# Optimizing a nanobody against a YcfA-like protein: what each substitution did

The target is a small bacterial YcfA-like protein, and the sequence used here may be just one domain of it. The binder is a nanobody of 125 residues. Everything below is prediction, structures and binding outcomes alike, and nothing was measured in a lab.

Target sequence: MHPNKHIRAAIKYAVSMGWRVKQPASHAYCRLLCSHGHRLCKFSVWSTPRNPEDHARDIVRRVNQCPGGLPDDA

Starting nanobody: DVQLVESGGGLVQPGGSLRLSCAASGRTDDIVLSGWFRQAPGKAREFVVAITDRGITHDAVSLEGRFTISRDNAKNTVYLQINSLRPEDTAVYYCASGDPTDYFDFDGSGGYDYWGQGTLVTVSS

Here is the predicted structure of the unmutated complex.
């Protein structure tokens, strides 16, 4: 699990909203992807972000921007 | 730990309907993900449908919406409604739940820490 409590809570929120937790492509902690395959609904979670609370808020914001069953913003 | 007990399986006619129940007990507060899998004789276990603690559902596309998951938080119970039953739906149905803390996908078994014993659904031919 992630060492920061705010980021752990944000990842759990993403999972609650139907997001998958994938192995990262780079040095990130993990990669979050929505369940609909939207290109813009992807987020790389850092292990040691400069501001963990801002990073956690960014996760929540990205999850909340997902259009659900609708296509990506054109 | 969490214990899951399925019920509601049995013999049904083609075209019929059946509702399966999955009662959870124990340390259920942290469960984020609940789902149903099934295993027909001689086949691999396959994903049917899942629901999150916020009500987001994901179902197997091949099942064409005939399977609906729901939950009753007050009873710690998850339901599977199976409609338009066909002989190929004959299988042992397993309830599963988890709080995934590592890499997972909803249709993979890796996100589910707890499994029930299974309940047999038989659709006559």
């Amino acid at each position: 699990m992630h060492p920061n409590k705010h980021i752990r809570a944000a990842i759990k929120y993403a999972v609650s909203m139907g997001w998958r937790v994938k192995q990262p492509a780079s040095h990130a902690y993990c990669r979050l992807l929505c369940s609909h395959g939207h290109r813009l609904c992807k987020f790389s979670v850092w292990s040691t972000p400069r501001n963990p609370e801002d990073h956690a808020r960014d996760i929540v914001r990205r999850v909340n921007q997902c259009p659900g069953g609708l296509p990506d913003d054109a | 730990d969490v214990q899951l007990v399925e019920s509601g399986g049995g013999l049904v006619q083609p075209g019929g309907s059946l509702r399966l129940s999955c009662a959870a007990s124990g340390r259920t507060d942290d469960i984020v993900l609940s789902g149903w899998f099934r295993q027909a004789p001689g086949k691999a276990r396959e994903f049917v449908v899942a629901i999150t603690d916020r009500g987001i559902t994901h179902d197997a596309v091949s099942l064409e919406g005939r399977f609906t998951i729901s939950r009753d938080n007050a009873k710690n119970t998850v339901y599977l409604q199976i409609n338009s039953l066909r002989p190929e739906d004959t299988a042992v149905y397993y309830c599963a739940s988890g709080d995934p803390t590592d890499y997972f996908d909803f249709d993979g078994s890796g996100g589910y820490d707890y499994w029930g014993q299974g309940t047999l659904v038989t659709v006559s031919s």

Numbering simply counts along each chain as shown, so the nanobody numbers are not Kabat or IMGT numbers.

In the starting model, the nanobody sat against one helix of the target (Lys12, Tyr13, Val15, Ser16, Met17), the turn after it at Gly18, and a neighboring strand region (Arg20, Val21, Lys22, Cys30). This surface mixes greasy patches with positive charge. The binder met it with all three loops. In CDR1, Asp30 paired with Lys12 and Val32 packed on the helix. In CDR2, Arg54 lay over Tyr13, Ser16 and Met17, while Ile56 touched Met17 and Gly18. In CDR3, Asp105 formed salt bridges with Arg20 and Lys22, flanked by Tyr103, Phe104 and Phe106.

Each step below was built on the baseline, meaning the best design so far.

## 1. Asp30Leu + Arg54Ile

This step changed Asp30 in CDR1 and Arg54 in CDR2. Predicted binding was greatly reduced, so the starting design remained the baseline.

Asp30 had made a salt bridge with the target's Lys12, and Arg54 had packed on Tyr13, Ser16 and Met17. With Leu and Ile there, the model could no longer place the binder with confidence. A likely reason is that neither replacement carries a charge, so the pairing with Lys12 could not form. The two effects cannot be separated.

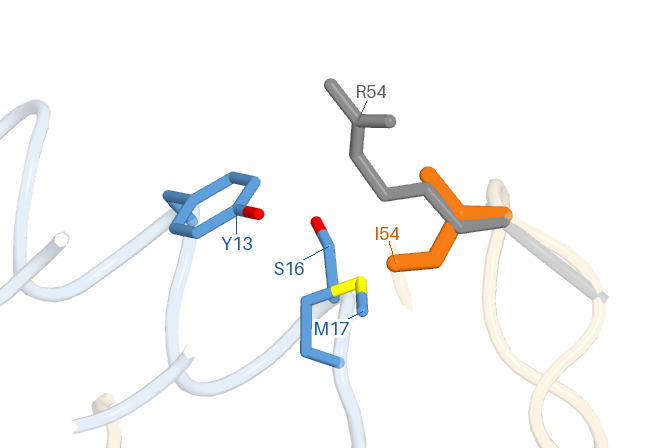
Close-up of Arg54Ile, with the new side chain (orange) laid onto the earlier pose beside the old one (gray), near target residues Tyr13, Ser16 and Met17 (blue). Here and below, any dashes link polar atoms that lie close in one sampled model; the discussion ignores those that don't recur across predictions.

## 2. Val32Ile + Pro100Ala

Here Val32 in CDR1 and Pro100 in CDR3 were replaced. Predicted binding was improved, and this design became the new baseline.

Ile32 still packed on the target's Val15 and Ser16, though no longer on Lys12. Ala100 now packed on Val15, which Pro100 had only grazed. Elsewhere, the side chain of Asp102 gained a hydrogen bond to the backbone of Met1, and Asp107 gained a salt bridge with Arg20, while Asp99 lost its salt bridge with Lys12. The gain probably owed something to the extra nonpolar contact at Val15, but the pair was tested only together.

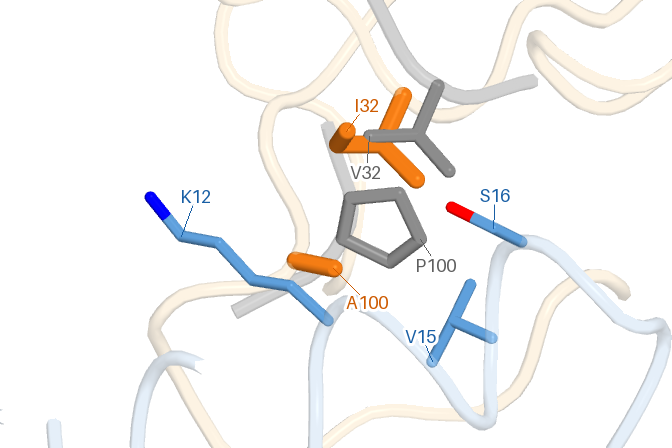
Close-up of Val32Ile and Pro100Ala near target residues Lys12, Val15 and Ser16.

## 3. Ile56Leu + Asp105Asn

The substitutions fell at Ile56 in CDR2 and Asp105 in CDR3. The design was predicted to bind far worse, and the baseline was kept.

Ile56 had packed on Met17 and Gly18 of the target, and Asp105 had packed on Arg20 and formed a salt bridge with it. No trustworthy pose came back for the variant. Asn is close to Asp in size but has no charge, so the lost attraction to Arg20 is a plausible cause. Any contribution from Leu56 is unknown.

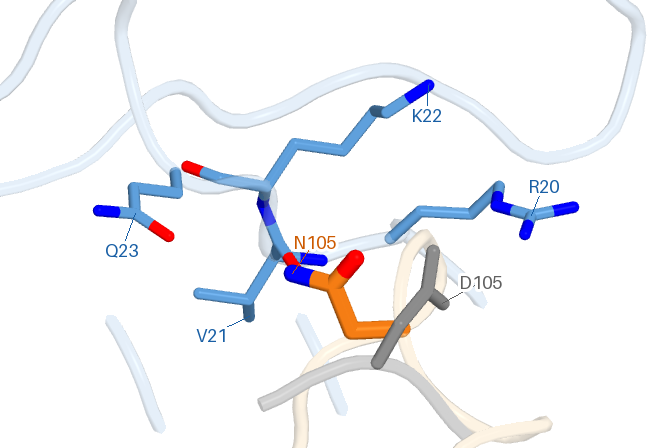
Close-up of Asp105Asn, laid onto the earlier pose, near target residues Arg20, Val21, Lys22 and Gln23.

## 4. Arg54Glu + Phe106Tyr

This step altered Arg54 in CDR2 and Phe106 in CDR3. The predicted effect was strongly negative, and the baseline did not change.

Arg54 had covered Tyr13, Ser16 and Met17, while Phe106 had packed on the target's Arg20. The variant's binding mode could not be modelled with confidence. Glu is shorter than Arg and opposite in charge, which may explain much of the loss, although Tyr106 was never tried alone.

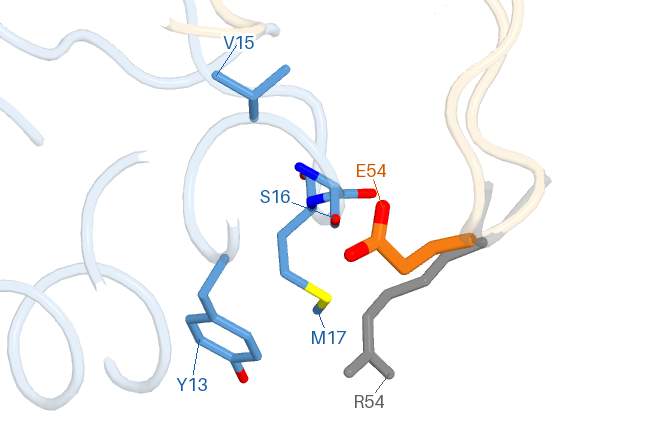
Close-up of Arg54Glu, laid onto the earlier pose, near target residues Tyr13, Val15, Ser16 and Met17.

## 5. Asp53Tyr + Asp102Gly

Asp53 in CDR2 and Asp102 in CDR3 were exchanged. Predicted affinity was lower, plainly but not drastically, and the baseline stood.

Tyr53 packed on the target's Ser16, which Asp53 had hardly contacted. Gly102, having no side chain, could not make the hydrogen bond Asp102 had made to the backbone of Met1, and Asp107 lost its salt bridge with Arg20. Contacts to Lys12, Pro24 and Gly18 appeared elsewhere. The lost polar contacts may have outweighed these additions.

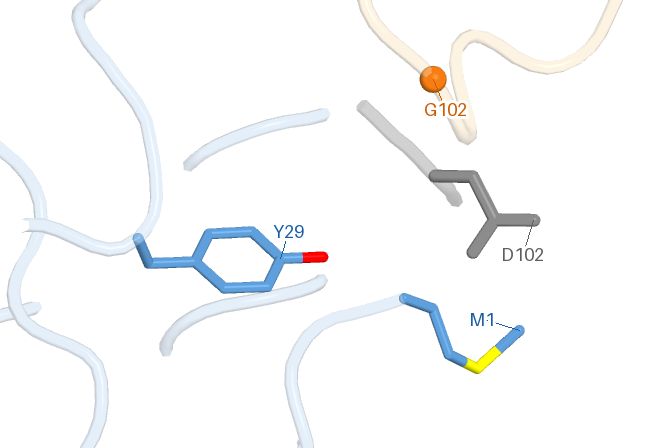
Close-up of Asp102Gly near target residues Met1 and Tyr29.

## 6. Tyr103Ser + Phe106Asp

Two CDR3 positions, Tyr103 and Phe106, were replaced together. The pair was computed to be highly unfavorable, and the baseline carried on.

Tyr103 had packed on the target's Gln23 and Cys30, and Phe106 on Arg20. The model found no reliable placement for the new version. Ser is much smaller than Tyr and Asp is not greasy like Phe, so a loss of packing surface is the likeliest reading. Which change mattered more is unclear.

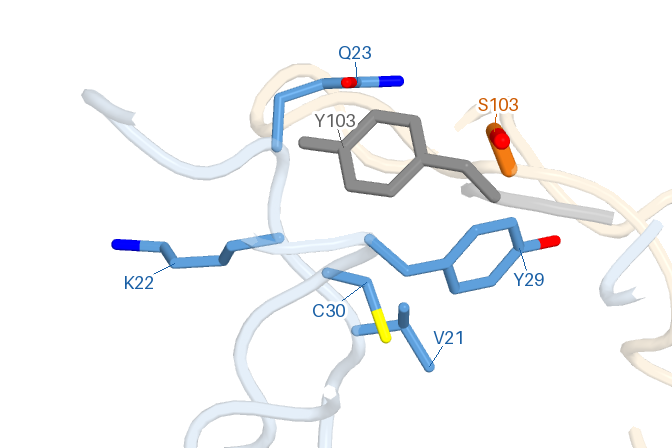
Close-up of Tyr103Ser near target residues Val21, Lys22, Gln23, Tyr29 and Cys30.

## 7. Ile32Arg + Arg54Glu

This combination touched Ile32 in CDR1 and Arg54 in CDR2. Predicted binding was greatly reduced, leaving the baseline as it was.

Ile32 had packed on Val15 and Ser16 of the target, next to the area covered by Arg54. Confidence in the modelled complex was lost. A charged Arg is poorly suited to replace a nonpolar side chain against Val15, and Glu54 had already appeared in another failed pair.

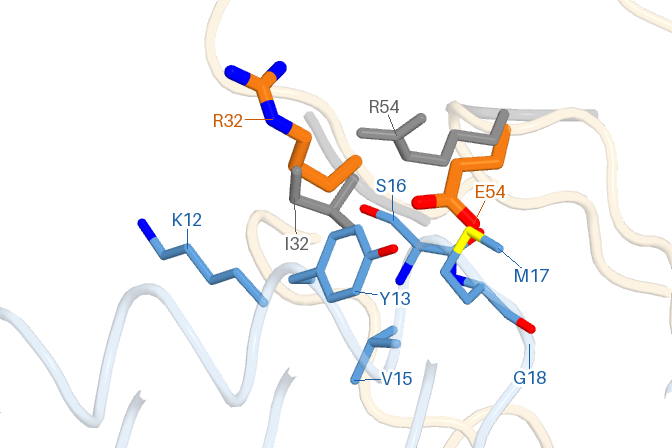
Close-up of Ile32Arg and Arg54Glu, laid onto the earlier pose, near target residues Lys12, Tyr13, Val15, Ser16, Met17 and Gly18.

## 8. Ile32Asn + Arg54Thr

The same two positions, in CDR1 and CDR2, received different residues. The design was predicted to bind far worse, and the baseline was retained.

The contacts at stake were again those of Ile32 with Val15 and Ser16, and of Arg54 with Tyr13, Ser16 and Met17. The variant had no dependable pose. Asn is polar where Ile was greasy, and Thr is far shorter than Arg, so both probably gave up useful packing.

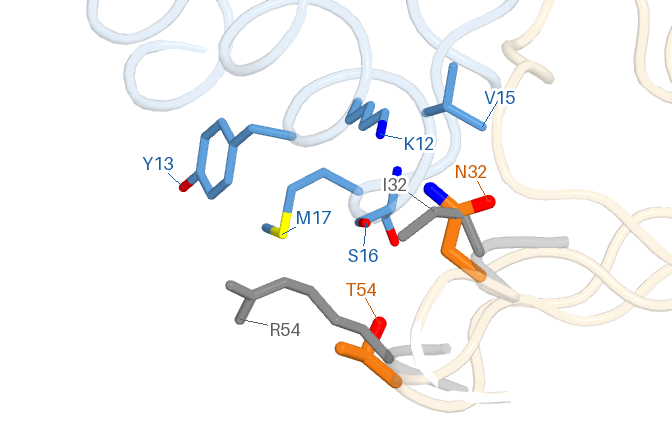
Close-up of Ile32Asn and Arg54Thr, laid onto the earlier pose, near target residues Lys12, Tyr13, Val15, Ser16 and Met17.

## 9. Asp53Tyr + Asp105Gln

Asp53 in CDR2 and Asp105 in CDR3 were substituted. Predicted affinity was much lower, and the baseline held.

Asp53 had made little contact with the target, whereas Asp105 had held a salt bridge with Arg20. The modelled interface was no longer credible. Gln is polar but uncharged, so the missing pairing with Arg20 is again the simplest explanation, with Tyr53 a possible contributor.

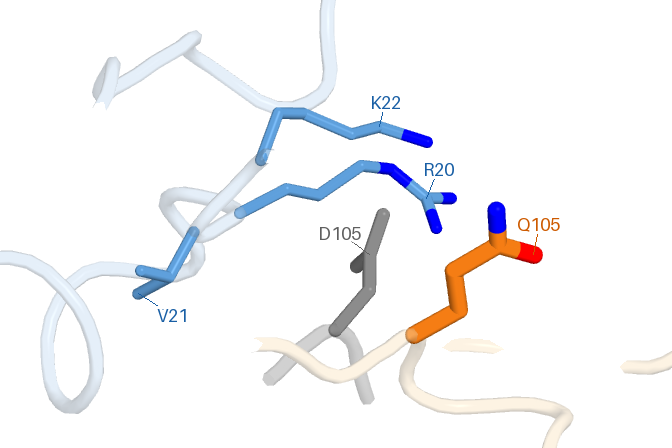
Close-up of Asp105Gln near target residues Arg20, Val21 and Lys22.

## 10. Ala100Pro + Asp105Ser

This step restored Pro at CDR3 position 100 and changed Asp105 in the same loop. Predicted binding was reduced, though less severely than in the worst cases, and the baseline remained.

Pro100 went back to grazing Val15, and Ser105 had no lasting contact with the target. The salt bridge from Asp107 to Arg20 and the hydrogen bond from Asp102 to the backbone of Met1 were also lost. Asp99 regained its salt bridge with Lys12, which evidently did not compensate. Ser is small and uncharged, so it could not replace Asp105's pairing with Arg20.

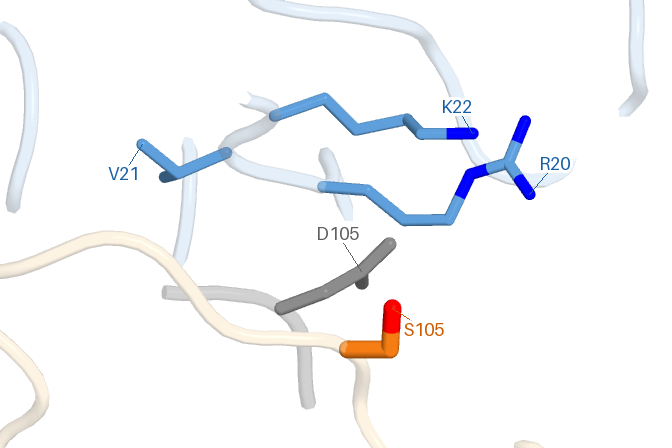
Close-up of Asp105Ser near target residues Arg20, Val21 and Lys22.

## 11. Thr101Asn + Tyr103Phe

Thr101 and Tyr103, both in CDR3, were replaced. The predicted effect was strongly negative, and the baseline was unchanged.

Thr101 had packed on the target's Met1, and Tyr103 on Gln23 and Cys30. No convincing pose survived. Phe differs from Tyr only by lacking the hydroxyl group, and the listed contacts do not explain so large a drop.

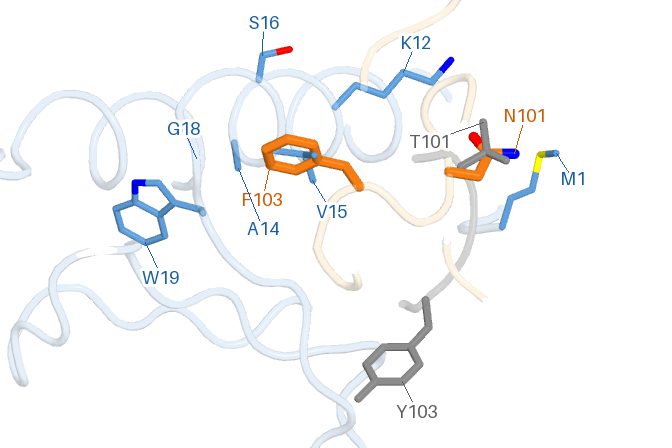
Close-up of Thr101Asn and Tyr103Phe, laid onto the earlier pose, near target residues Met1, Lys12, Ala14, Val15, Ser16, Gly18 and Trp19.

## 12. Tyr103Arg + Phe106Val

The substitutions again lay in CDR3, at Tyr103 and Phe106. Predicted binding was improved, and the design was carried forward as the baseline.

Arg103 packed on the target's Tyr29 instead of Gln23 and Cys30, while Val106 kept the contact with Arg20. Asp99 regained its salt bridge with Lys12. Asp102 packed on Ile11, and its side chain hydrogen-bonded to the backbone of His2 rather than Met1. Some packing on Tyr13 and Val15 was lost. Arg is long enough to retain a sizeable contact, and Val is still nonpolar, which may be why this pair was tolerated. The contacts do not show which change brought the gain.

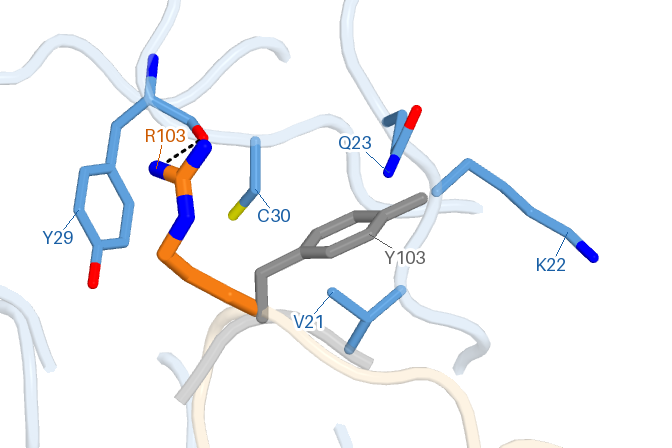
Close-up of Tyr103Arg near target residues Val21, Lys22, Gln23, Tyr29 and Cys30.

## 13. Ile56Phe + Thr101Ala

Ile56 in CDR2 and Thr101 in CDR3 were changed. The design was predicted to bind better, and it became the baseline.

Phe56 kept the contacts with Met17 and Gly18 and added Gly69, Leu70 and Pro71 from a target loop. Ala101 packed on Val15, where Thr101 had made no steady contact. The larger, aromatic Phe probably helped by covering more nonpolar surface, though Ala101 may share the credit.

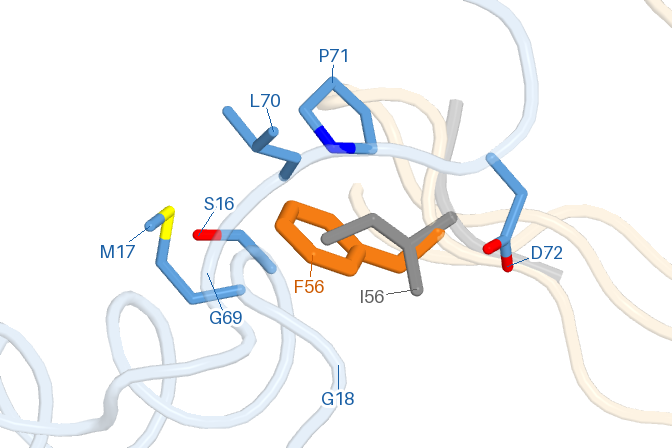
Close-up of Ile56Phe near target residues Ser16, Met17, Gly18, Gly69, Leu70, Pro71 and Asp72.

## 14. Gly55Leu + Phe56Val

Neighboring CDR2 residues, Gly55 and Phe56, were replaced. Predicted binding was greatly reduced, and the baseline stayed in place.

Gly55 had shared backbone hydrogen bonds with the target's Asp72 and Asp73, and Phe56 had packed from Met17 to Pro71. The binder shifted in the model, and neither new residue kept a steady contact. Val is smaller than Phe and could cover less surface, but the shift may equally have come from adding a side chain at Gly55.

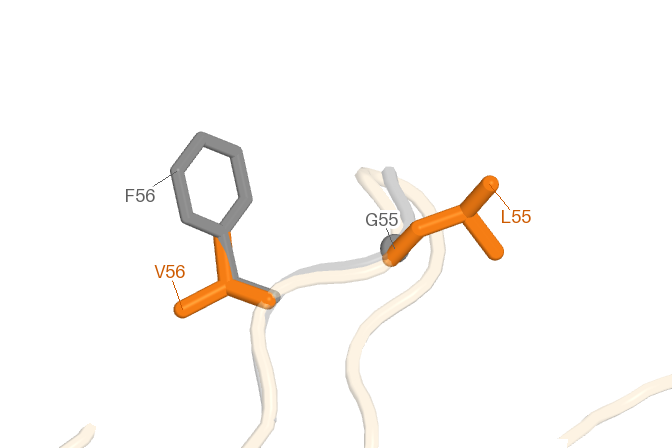
Close-up of Gly55Leu and Phe56Val, with the old binder laid onto the new pose and no target residue close enough to be drawn.

## 15. Asp53Glu + Phe56Arg

This step modified Asp53 and Phe56 in CDR2. The pair was computed to be highly unfavorable, so the baseline was kept.

Asp53 had barely met Ser16, while Phe56 had made the broad contact with Met17, Gly18, Gly69, Leu70 and Pro71. The variant yielded no secure binding pose. Replacing a greasy aromatic ring with a charged chain probably suited that surface badly; the share due to Glu53 is unresolved.

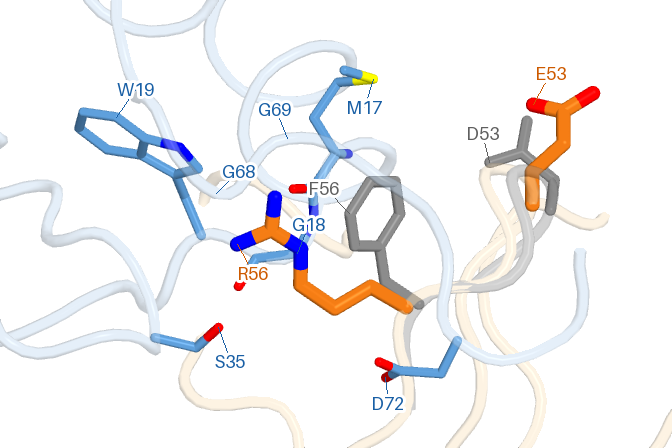
Close-up of Asp53Glu and Phe56Arg, laid onto the earlier pose, near target residues Met17, Gly18, Trp19, Ser35, Gly68, Gly69 and Asp72.

## 16. Asp102Asn + Asp107Tyr

Asp102 and Asp107, both in CDR3, were exchanged. Predicted affinity was much lower, and the baseline was not replaced.

Asp102 had packed on Met1 and Tyr29, with side-chain hydrogen bonds to Tyr29 and to the backbone of His2; Asn102 just brushed Met1. Tyr107 packed on Arg20 but could not keep Asp107's salt bridge. Removing two negative charges near a basic surface is a reasonable explanation, without saying which mattered more.

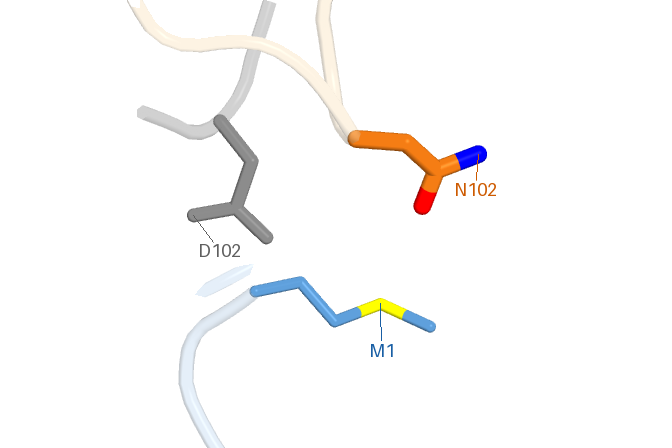
Close-up of Asp102Asn, with the old binder laid onto the new pose, near target residue Met1.

## 17. Ile32Leu + Asp102Leu

Ile32 in CDR1 and Asp102 in CDR3 were both changed to Leu. The design was predicted to bind far worse, and the baseline persisted.

Ile32 had packed on Lys12 and Val15, and Asp102 had held its contacts with Met1, His2 and Tyr29. The model lost its confident placement. Leu102 has no polar group to replace those hydrogen bonds. Leu32 is a milder change, but its effect was not isolated.

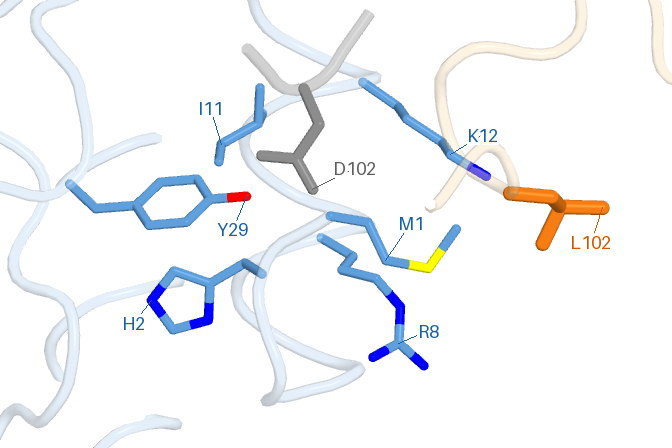
Close-up of Asp102Leu, laid onto the earlier pose, near target residues Met1, His2, Arg8, Ile11, Lys12 and Tyr29.

## 18. Asp53Gly + Asp102Leu

Asp53 in CDR2 was changed alongside Asp102 in CDR3. The predicted effect was strongly negative, and the baseline was retained.

Asp53 had little contact to lose, while Asp102 stood to lose its hydrogen bonds to Tyr29 and the backbone of His2. Once more the pose was not reliable. The nonpolar Leu102 is the likelier culprit, though Gly53 cannot be cleared.

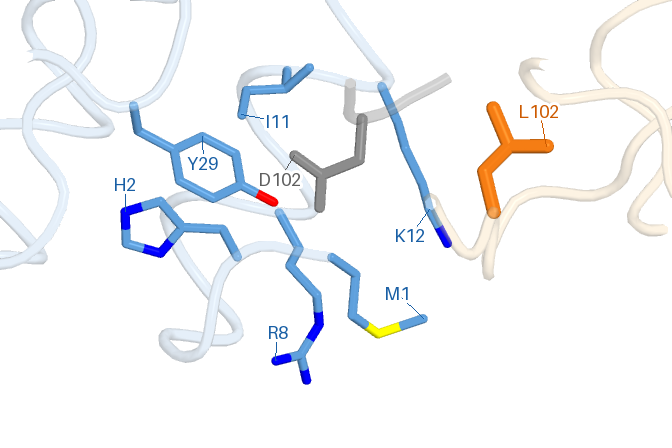
Close-up of Asp102Leu, laid onto the earlier pose, near target residues Met1, His2, Arg8, Ile11, Lys12 and Tyr29.

## The final design

The best design overall was the one from step 13. It combined Val32Ile, Ile56Phe, Pro100Ala, Thr101Ala, Tyr103Arg and Phe106Val, and was predicted to bind far better than the starting nanobody.

Final nanobody: DVQLVESGGGLVQPGGSLRLSCAASGRTDDIILSGWFRQAPGKAREFVVAITDRGFTHDAVSLEGRFTISRDNAKNTVYLQINSLRPEDTAVYYCASGDAADRFDVDGSGGYDYWGQGTLVTVSS

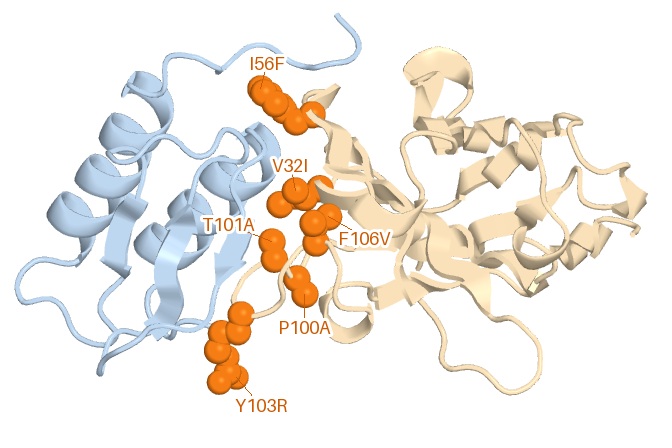
The whole final complex, with the target in pale blue, the binder in pale orange, and the side chains that differ from the start as orange spheres.

## What this target wants from a binder

The predictions favor acidic CDR3 side chains against the target's basic surface. Asp105 faced Arg20 and Lys22, and Asn, Gln and Ser there all accompanied losses. Asp107 also paired with Arg20, and Asp102 reached Tyr29 and the backbone of His2. Gly, Asn and Leu at 102 all came with worse predictions.

Over the helix, they favor a nonpolar residue at 32, with Ile in the best design, and small Ala residues at 100 and 101 beside Val15. They also favor keeping Arg54 over Tyr13, Ser16 and Met17, since Ile, Glu and Thr each appeared in designs that fared far worse.

At 56, a large aromatic looks best: Phe reached Gly69, Leu70 and Pro71, while Leu, Val and Arg were all in losing pairs. Gly55 is best left alone, given its backbone bonds to Asp72 and Asp73, though it was tested only once. At 103 and 106, Arg and Val worked as a pair; Ser with Asp did not.

What to avoid, then, is removing negative charge near Arg20, putting polar or charged residues at 32, and shrinking the side chain at 56. Every step changed two residues, so these remain patterns across pairs rather than proof for any single substitution.